# A nanobody against an actinomycete acetyltransferase

A glycine in a β-strand gave this site its most distinctive feature: a stretch of open backbone with which a binder's own backbone could pair. The target was a ribosomal-protein-alanine N-acetyltransferase from Actinomycetes, possibly a single domain of it, and the binder was a nanobody. All structures and changes in binding described here came from a computer model, and none was measured.

Target sequence: MIDDAVGRAKLQPRSEYCLGMTRLGDDRLIGFCRLGLTGVRAAKLGYAVAAEYWGHGYATDTVQTMLEFAFGLLGLHRVTAAIGPDNAASHTVVERRGFVREGVLRDHVFTNGAWRDSVLYSALSDEWTAQPRR

Starting nanobody: QVQLQESGGGLVQPGGSLRLSCAASGSISDFLFIGWYRQAPGKQREQVATIIRGRLLLYADSVKGRFTISRDNAKNTVYLQMNSLKPEDTAVYYCNAVWRGSGGRLEESWGQGTQVTVSS

Here is the predicted structure of the unmutated complex.
């Protein structure tokens, strides 16, 4: 009752959640996170940290926190992330947080005048609940 | 067992402001979730503003831009600054905290609630 009731009973369904990102103990926004619902208990994750805050592990901490929100509060089953092949930092972030690589989405997005691939990752609720906390 | 005590509710005119406080008996920096819910008569309790692992802020769409959640970790207190209040903000406001207990399972506490009434 407590875990599921807290997560599922207390939020109105939304097609998208947009969350402000802060440092611990600080109210200043340093970035934003999004979860876009994509199907039956599934969502895609996006985040952006302002450039002056890069290199401090905030993205890694945020991805962990978003998984706790998605699985612990919203009761989702699956969270995905699609990452540009050359974005080594984001690959490292999601891999450290338990995402599993699924493959390449060919010509997934159109940016800067070109079609670009994305590498698809996913995290599953059952795998997240089995992982040690940090 | 974490205890939560709300304060700061009251009667206010439309367009006015109130600041709610929620004092916790434990360290709020350790909570998975802490924040505010509200329940108007005849309606289901709804999430208003939540701090997630001390890092992420989630607001209900109906209050975004008008309400601000904040915290003072030294006082173990979470605040809800409510500006531009409307009659539809009338509700009992509850503080809620969720944390991971010593056995690894999620535990939860609620405050008693504080009434906010927005009326001319």
């Amino acid at each position: 009752m407590i875990d599921d009731a807290v997560g599922r009973a207390k939020l109105q369904p939304r097609s998208e959640y947009c969350l402000g990102m802060t440092r611990l103990g600080d109210d200043r926004l340093i970035g934003f996170c999004r979860l876009g619902l994509t199907g039956v208990r599934a969502a895609k994750l996006g985040y952006a940290v302002a450039a002056e805050y890069w290199g401090h592990g905030y993205a890694t901490d945020t991805v962990q926190t978003m998984l706790e929100f998605a699985f612990g509060l919203l009761g989702l089953h699956r969270v995905t992330a699609a990452i540009g092949p050359d974005n080594a930092a984001s690959h490292t972030v999601v891999e450290r947080r338990g995402f599993v690589r699924e493959g390449v989405l060919r010509d997934h997005v159109f940016t800067n005048g070109a079609w670009r691939d994305s590498v698809l990752y996913s995290a599953l609720s059952d795998e997240w609940t089995a992982q040690p906390r940090r | 067992q974490v205890q939560l005590q709300e304060s700061g509710g009251g009667l206010v005119q439309p367009g006015g402001s109130l600041r709610l406080s929620c004092a916790a008996s434990g360290s709020i920096s350790d909570f998975l979730f802490i924040g505010w819910y509200r329940q108007a008569p005849g309606k289901q309790r709804e999430q208003v503003a939540t701090i997630i692992r001390g890092r992420l802020l989630l607001y209900a769409d109906s209050v975004k831009g008008r309400f601000t959640i904040s915290r003072d970790n030294a006082k173990n207190t979470v605040y809800l600054q409510m500006n531009s209040l409307k009659p539809e903000d009338t509700a009992v406001y509850y503080c809620n905290a969720v944390w991971r207990g010593s056995g690894g399972r999620l535990e939860e506490s609620w405050g008693q609630g504080t009434q906010v009434t927005v009326s001319s």

Residues are numbered sequentially along each chain, not by an antibody scheme.

In the starting complex, the nanobody's CDR2 ran along the target's strand, with L57 pairing with target G20 and R55 with target T22. Nanobody L56 reached between that strand and a helix carrying target T65, M66 and F69. Each mutant was made from the current lead, the best design up to that point, and compared with it.

## The periphery of CDR3 and CDR1

The first mutation, G103S, changed a CDR3 glycine that had no stable contact with the target. Predicted affinity was essentially unchanged. The serine made no lasting contact either, so its hydroxyl apparently had nothing to bind, and the starting design remained the lead.

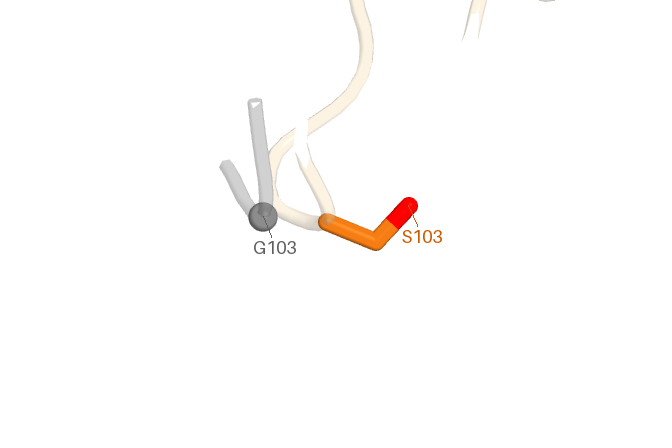
Close-up of G103S, with no target residue near enough to draw; in the close-ups the old side chain is gray, the new one orange and target residues blue. These views use one predicted model apiece and draw its polar contacts as dashes; only those that persist from model to model count as bonds in the text.

D30S removed a negative charge from CDR1, where the aspartate also lay clear of the target. Predicted affinity again held level. The serine stayed out of contact, suggesting that this charge mattered little, and the mutation was not kept.

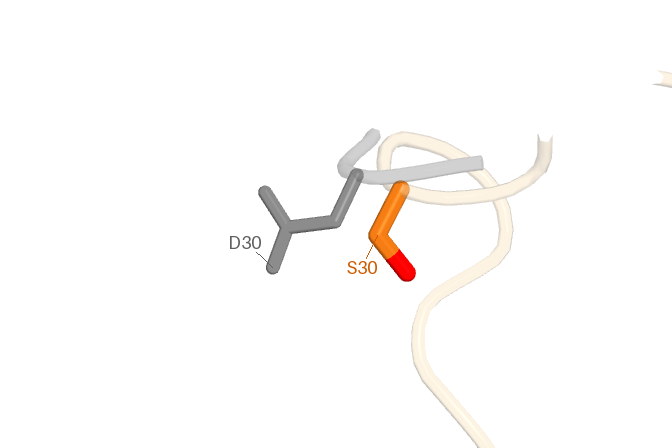
Close-up of D30S, with no target residue within drawing range.

## Facing the helices

In CDR2, R53 packed against T65 and E68 of the target helix and formed a salt bridge with E68. R53G removed the whole side chain. Predicted affinity increased, and this mutant became the current lead. The glycine only grazed target L24 and T65, but nanobody R55 gained a hydrogen bond to T65. Losing the bulky arginine may have let the loop settle against the helix, a benefit that could outweigh an exposed salt bridge.

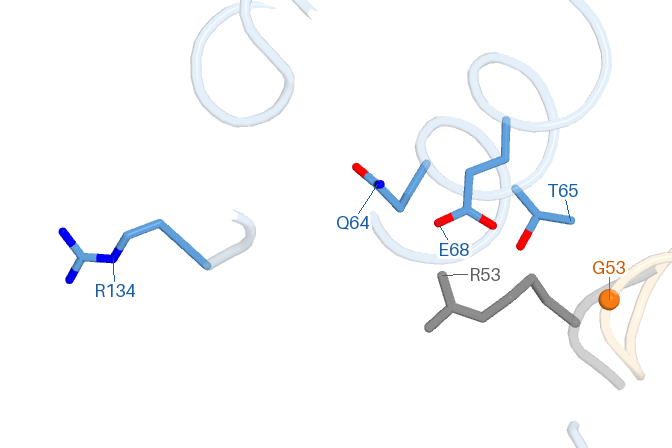
Close-up of R53G with target Q64, T65, E68 and R134.

V98I added a carbon to a CDR3 valine that rested against target R8. Predicted affinity stayed about the same. The isoleucine had no persistent contact, which implied that the packing on R8 had been worth little. Valine was retained.

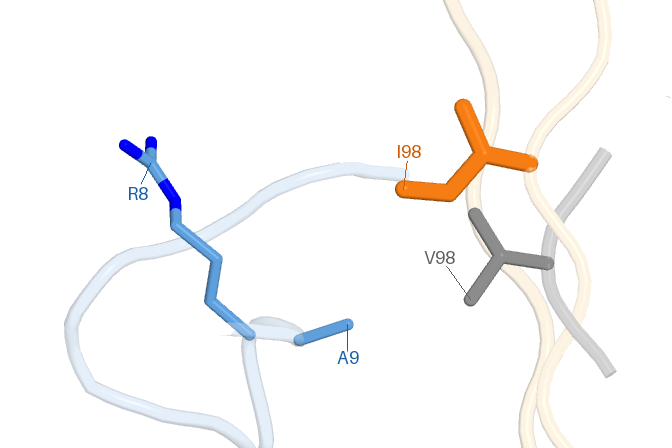
Close-up of V98I beside target R8 and A9.

I52M replaced a branched CDR2 residue, packed against target F69, with a longer and more flexible one. By the model, the mutant was about as likely to bind as the lead. The nanobody took a different pose, with the methionine on target T62 and T65. One set of contacts seemed to have been traded for another of similar value, and the lead kept its isoleucine.

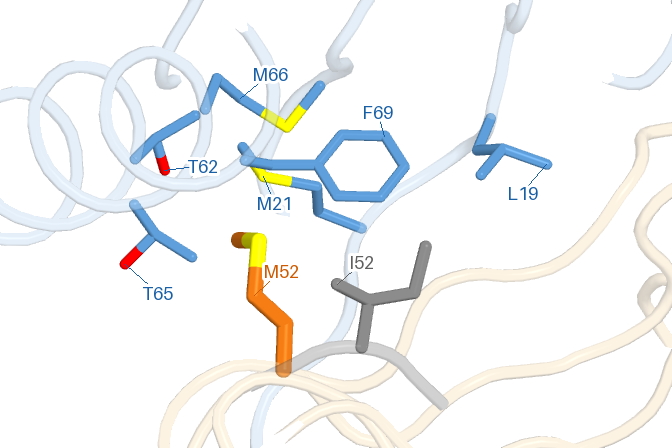
Close-up of I52M among target L19, M21, T62, T65, M66 and F69.

## CDR2 along the strand and its flanking loops

Nanobody Y59 made a hydrogen bond to target R14 through its backbone. With Y59G, predicted affinity fell sharply. The pose changed, and the glycine's backbone paired with target G20, previously the partner of nanobody L57. Since glycine can still make backbone hydrogen bonds, the tyrosine had probably helped by holding CDR2 in shape and in register. The mutant was discarded.

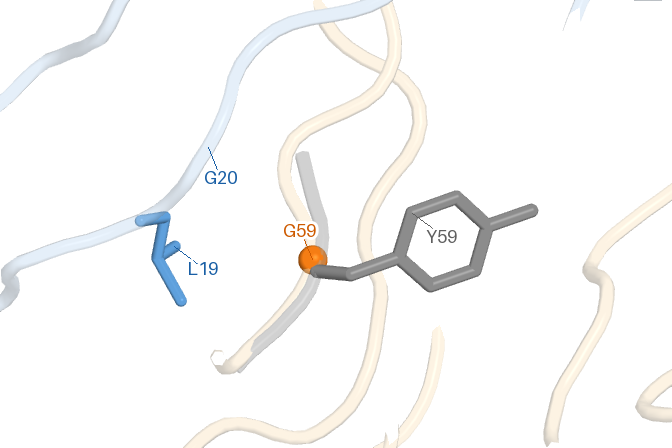
Close-up of Y59G with target L19 and G20, the previous binder superimposed on the new pose.

Nanobody G54 lightly brushed the target loop from T22 to G25. G54M put a long hydrophobic side chain there, and predicted affinity was much lower. The methionine packed on target L24, while nanobody R55 gained packing on target T22 and nanobody L106 on target G72. However, R55 lost its packing on target D61 and T65 and its hydrogen bond to T65. The added side chain appeared to have displaced its neighbor from the helix, and glycine stayed.

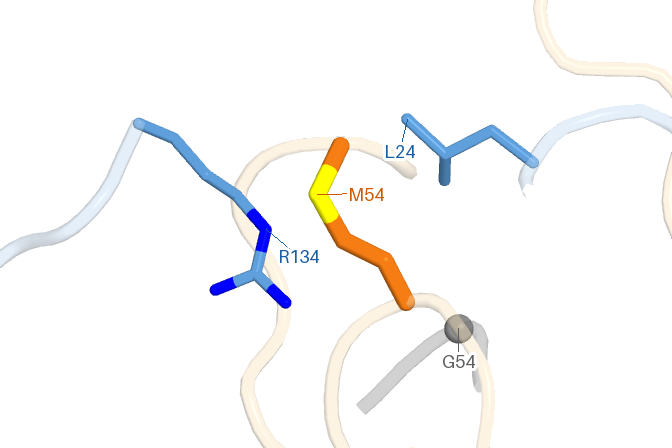
Close-up of G54M with target L24 and R134.

G54N tested a smaller, polar residue at the same lightly touching position. Predicted affinity decreased steeply. The model could not place this nanobody with confidence, so there were no contacts to explain the loss. Asparagine often substitutes for glycine in turns, but it did not earn a place here.

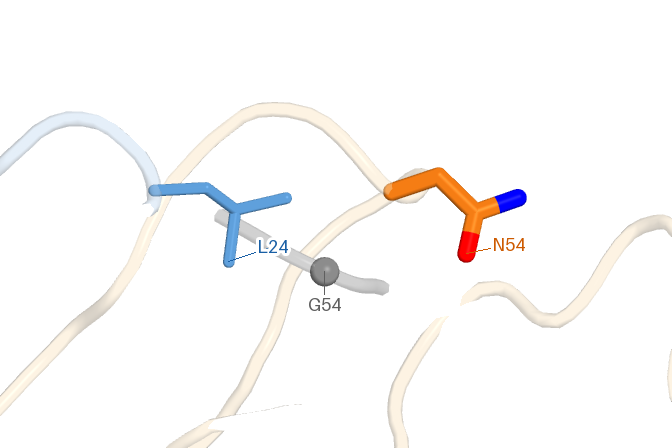
Close-up of G54N next to target L24.

G54T exchanged that glycine for a short, β-branched residue. The mutant was far less likely to bind, by the model, and was set aside. The threonine formed a hydrogen bond to target D61. Nanobody R55 shifted toward target M21, Y58 and the T22 backbone, giving up its packing on L24 and D61 and its hydrogen bond to T65. The new bond evidently did not make up for the rearrangement.

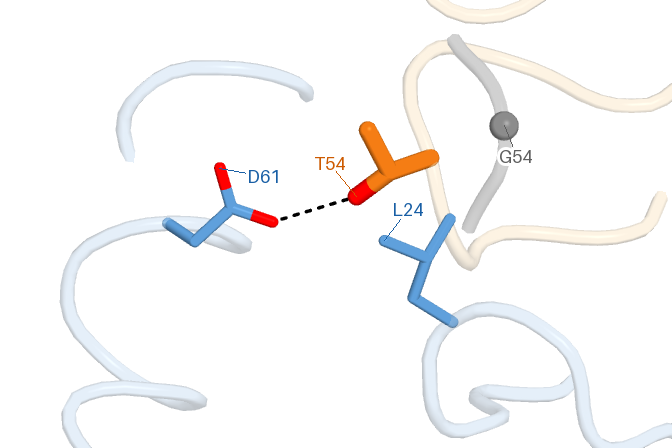
Close-up of G54T with target L24 and D61.

Farther along CDR2, L58 lay on target R14, Y17 and L19. L58F enlarged it to an aromatic ring. Predicted affinity fell a long way, and leucine was kept. The phenylalanine touched the same residues, and the nanobody's D61 even gained a salt bridge with target R14. The contacts therefore did not explain the result, although the ring may have fitted this surface less well.

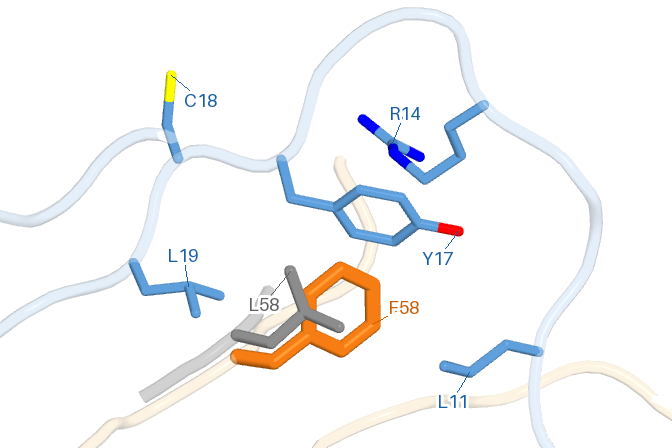
Close-up of L58F with target L11, R14, Y17, C18 and L19.

Nanobody L56 sat among target L19, M21, T65 and M66, between strand and helix. L56S made it small and polar. Predicted affinity was far lower, and no reliable pose emerged. Serine would be expected to leave this largely nonpolar pocket unfilled, so the leucine, which stayed, was probably an anchor.

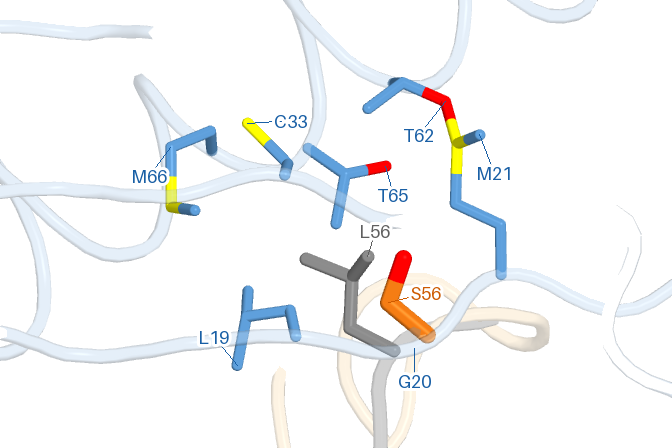
Close-up of L56S with target L19, G20, M21, C33, T62, T65 and M66.

G54D brought a negative charge to the glycine that skimmed the target's T22 to G25 loop. Predicted affinity decreased greatly, leaving the lead unchanged. The aspartate made only glancing contact with target L24 and R133. Nanobody I52 gained packing on target L19, and L56 on target T62, but R55 again lost its packing on target D61 and T65 and its hydrogen bond to T65. Hydrophobic, polar and charged replacements had all fared badly, suggesting that this turn needed glycine's small size or backbone freedom.

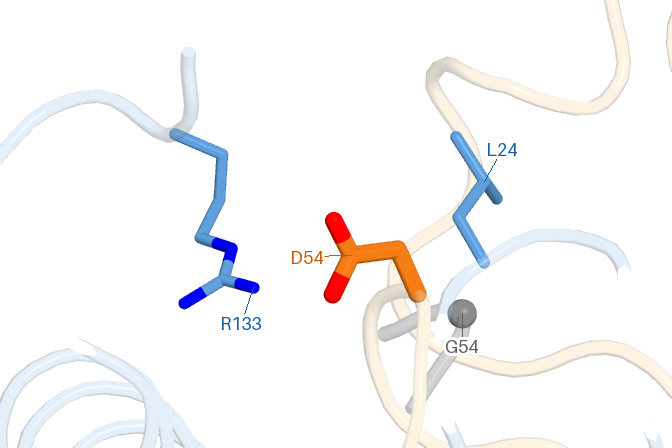
Close-up of G54D with target L24 and R133.

L58I kept the volume of the leucine lying on target R14, Y17 and L19, but moved its branch closer to the backbone. The model rated this mutant much less likely to bind and found no dependable pose for it. Taken with L58F, this suggested that the position needed leucine's particular shape as well as its hydrophobicity. Leucine remained.

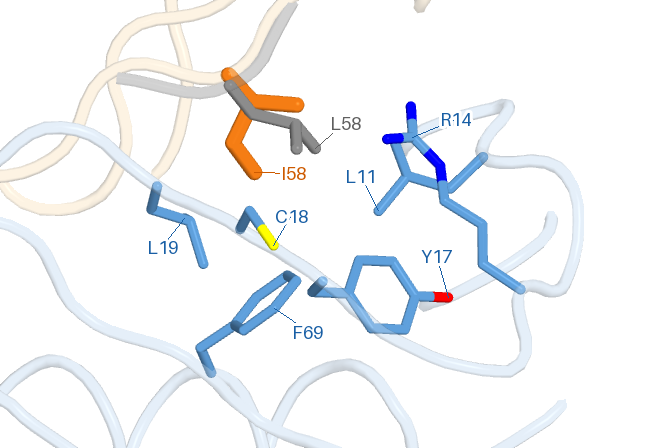
Close-up of L58I with target L11, R14, Y17, C18, L19 and F69, the mutant superimposed on the earlier design's pose.

## CDR1 and CDR2 beside the helix

In CDR1, F33 packed against target F69 and L73. F33W broadened its ring system. Predicted affinity rose, and the mutant became the current lead, carrying R53G with it. The tryptophan kept the contact with L73 and reached target L11 in place of F69, while nanobody R55 lost a hydrogen bond from its backbone to target T22. The larger indole probably helped by bridging leucines from separate parts of the target.

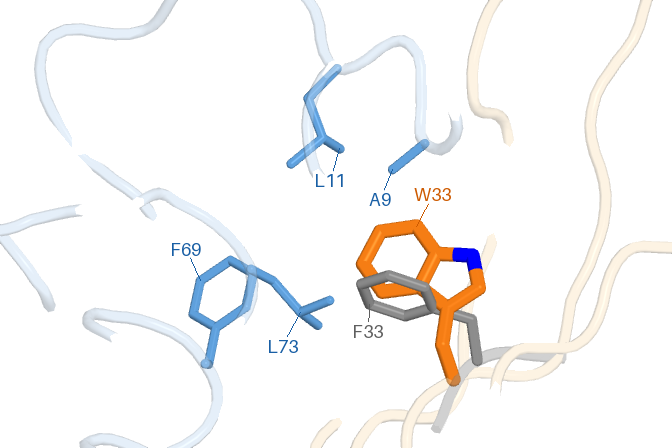
Close-up of F33W with target A9, L11, F69 and L73.

G53S added a small side chain where the glycine only just met target L24 and T65. Predicted affinity was lower, and the mutation was dropped. The serine brushed those residues and target E68. Nanobody R55 recovered its bond to target T22 and R71 gained packing on target G25, but framework residue Y37 lost its packing on target K10. As with arginine, a side chain here may have altered how the whole nanobody sat.

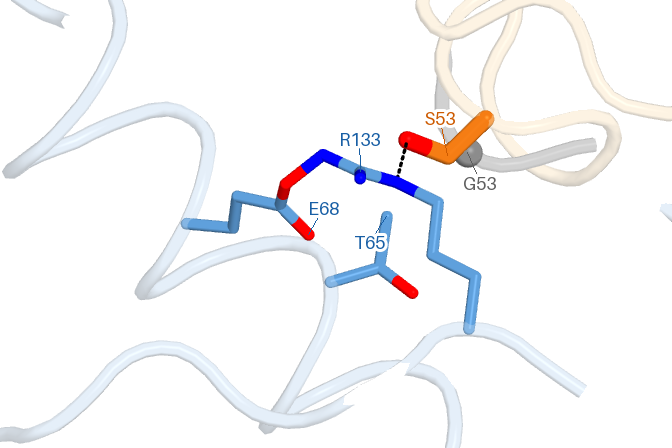
Close-up of G53S with target T65, E68 and R133.

## What the site favored

The best design was R53G/F33W. Its predicted affinity was higher than that of the starting nanobody, and its interface was modelled with moderate confidence.

Final nanobody: QVQLQESGGGLVQPGGSLRLSCAASGSISDFLWIGWYRQAPGKQREQVATIIGGRLLLYADSVKGRFTISRDNAKNTVYLQMNSLKPEDTAVYYCNAVWRGSGGRLEESWGQGTQVTVSS

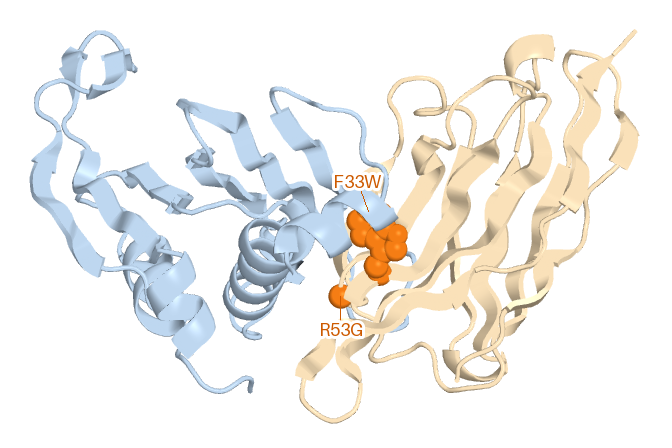
The whole final complex, with the target pale blue, the binder pale orange and the side chains that differ from the start as orange spheres.

The predictions favored a CDR2 paired backbone to backbone with target G20 and T22. They called for leucine at nanobody position 56, against target L19, T65 and M66, and at 58, against target Y17 and L19. Tyrosine at 59 appeared to maintain the register, and glycines at 53 and 54 probably gave R55 room to lie on the helix and form its salt bridge with target D61. At 33, a broad aromatic side chain spanning target L11 and L73 was preferred.

Framework residues Y37, R45, E46 and Q47 met the target from A9 to R14, and nanobody R71 and E108 formed salt bridges with target D27 and R8, respectively. None of these was mutated, so their importance was untested. The changes tried at nanobody positions 30, 52, 98 and 103 made little difference.

By the model, the changes to avoid were side chains at 53 and especially 54, a small polar residue at 56, an aromatic or β-branched residue at 58, and glycine at 59.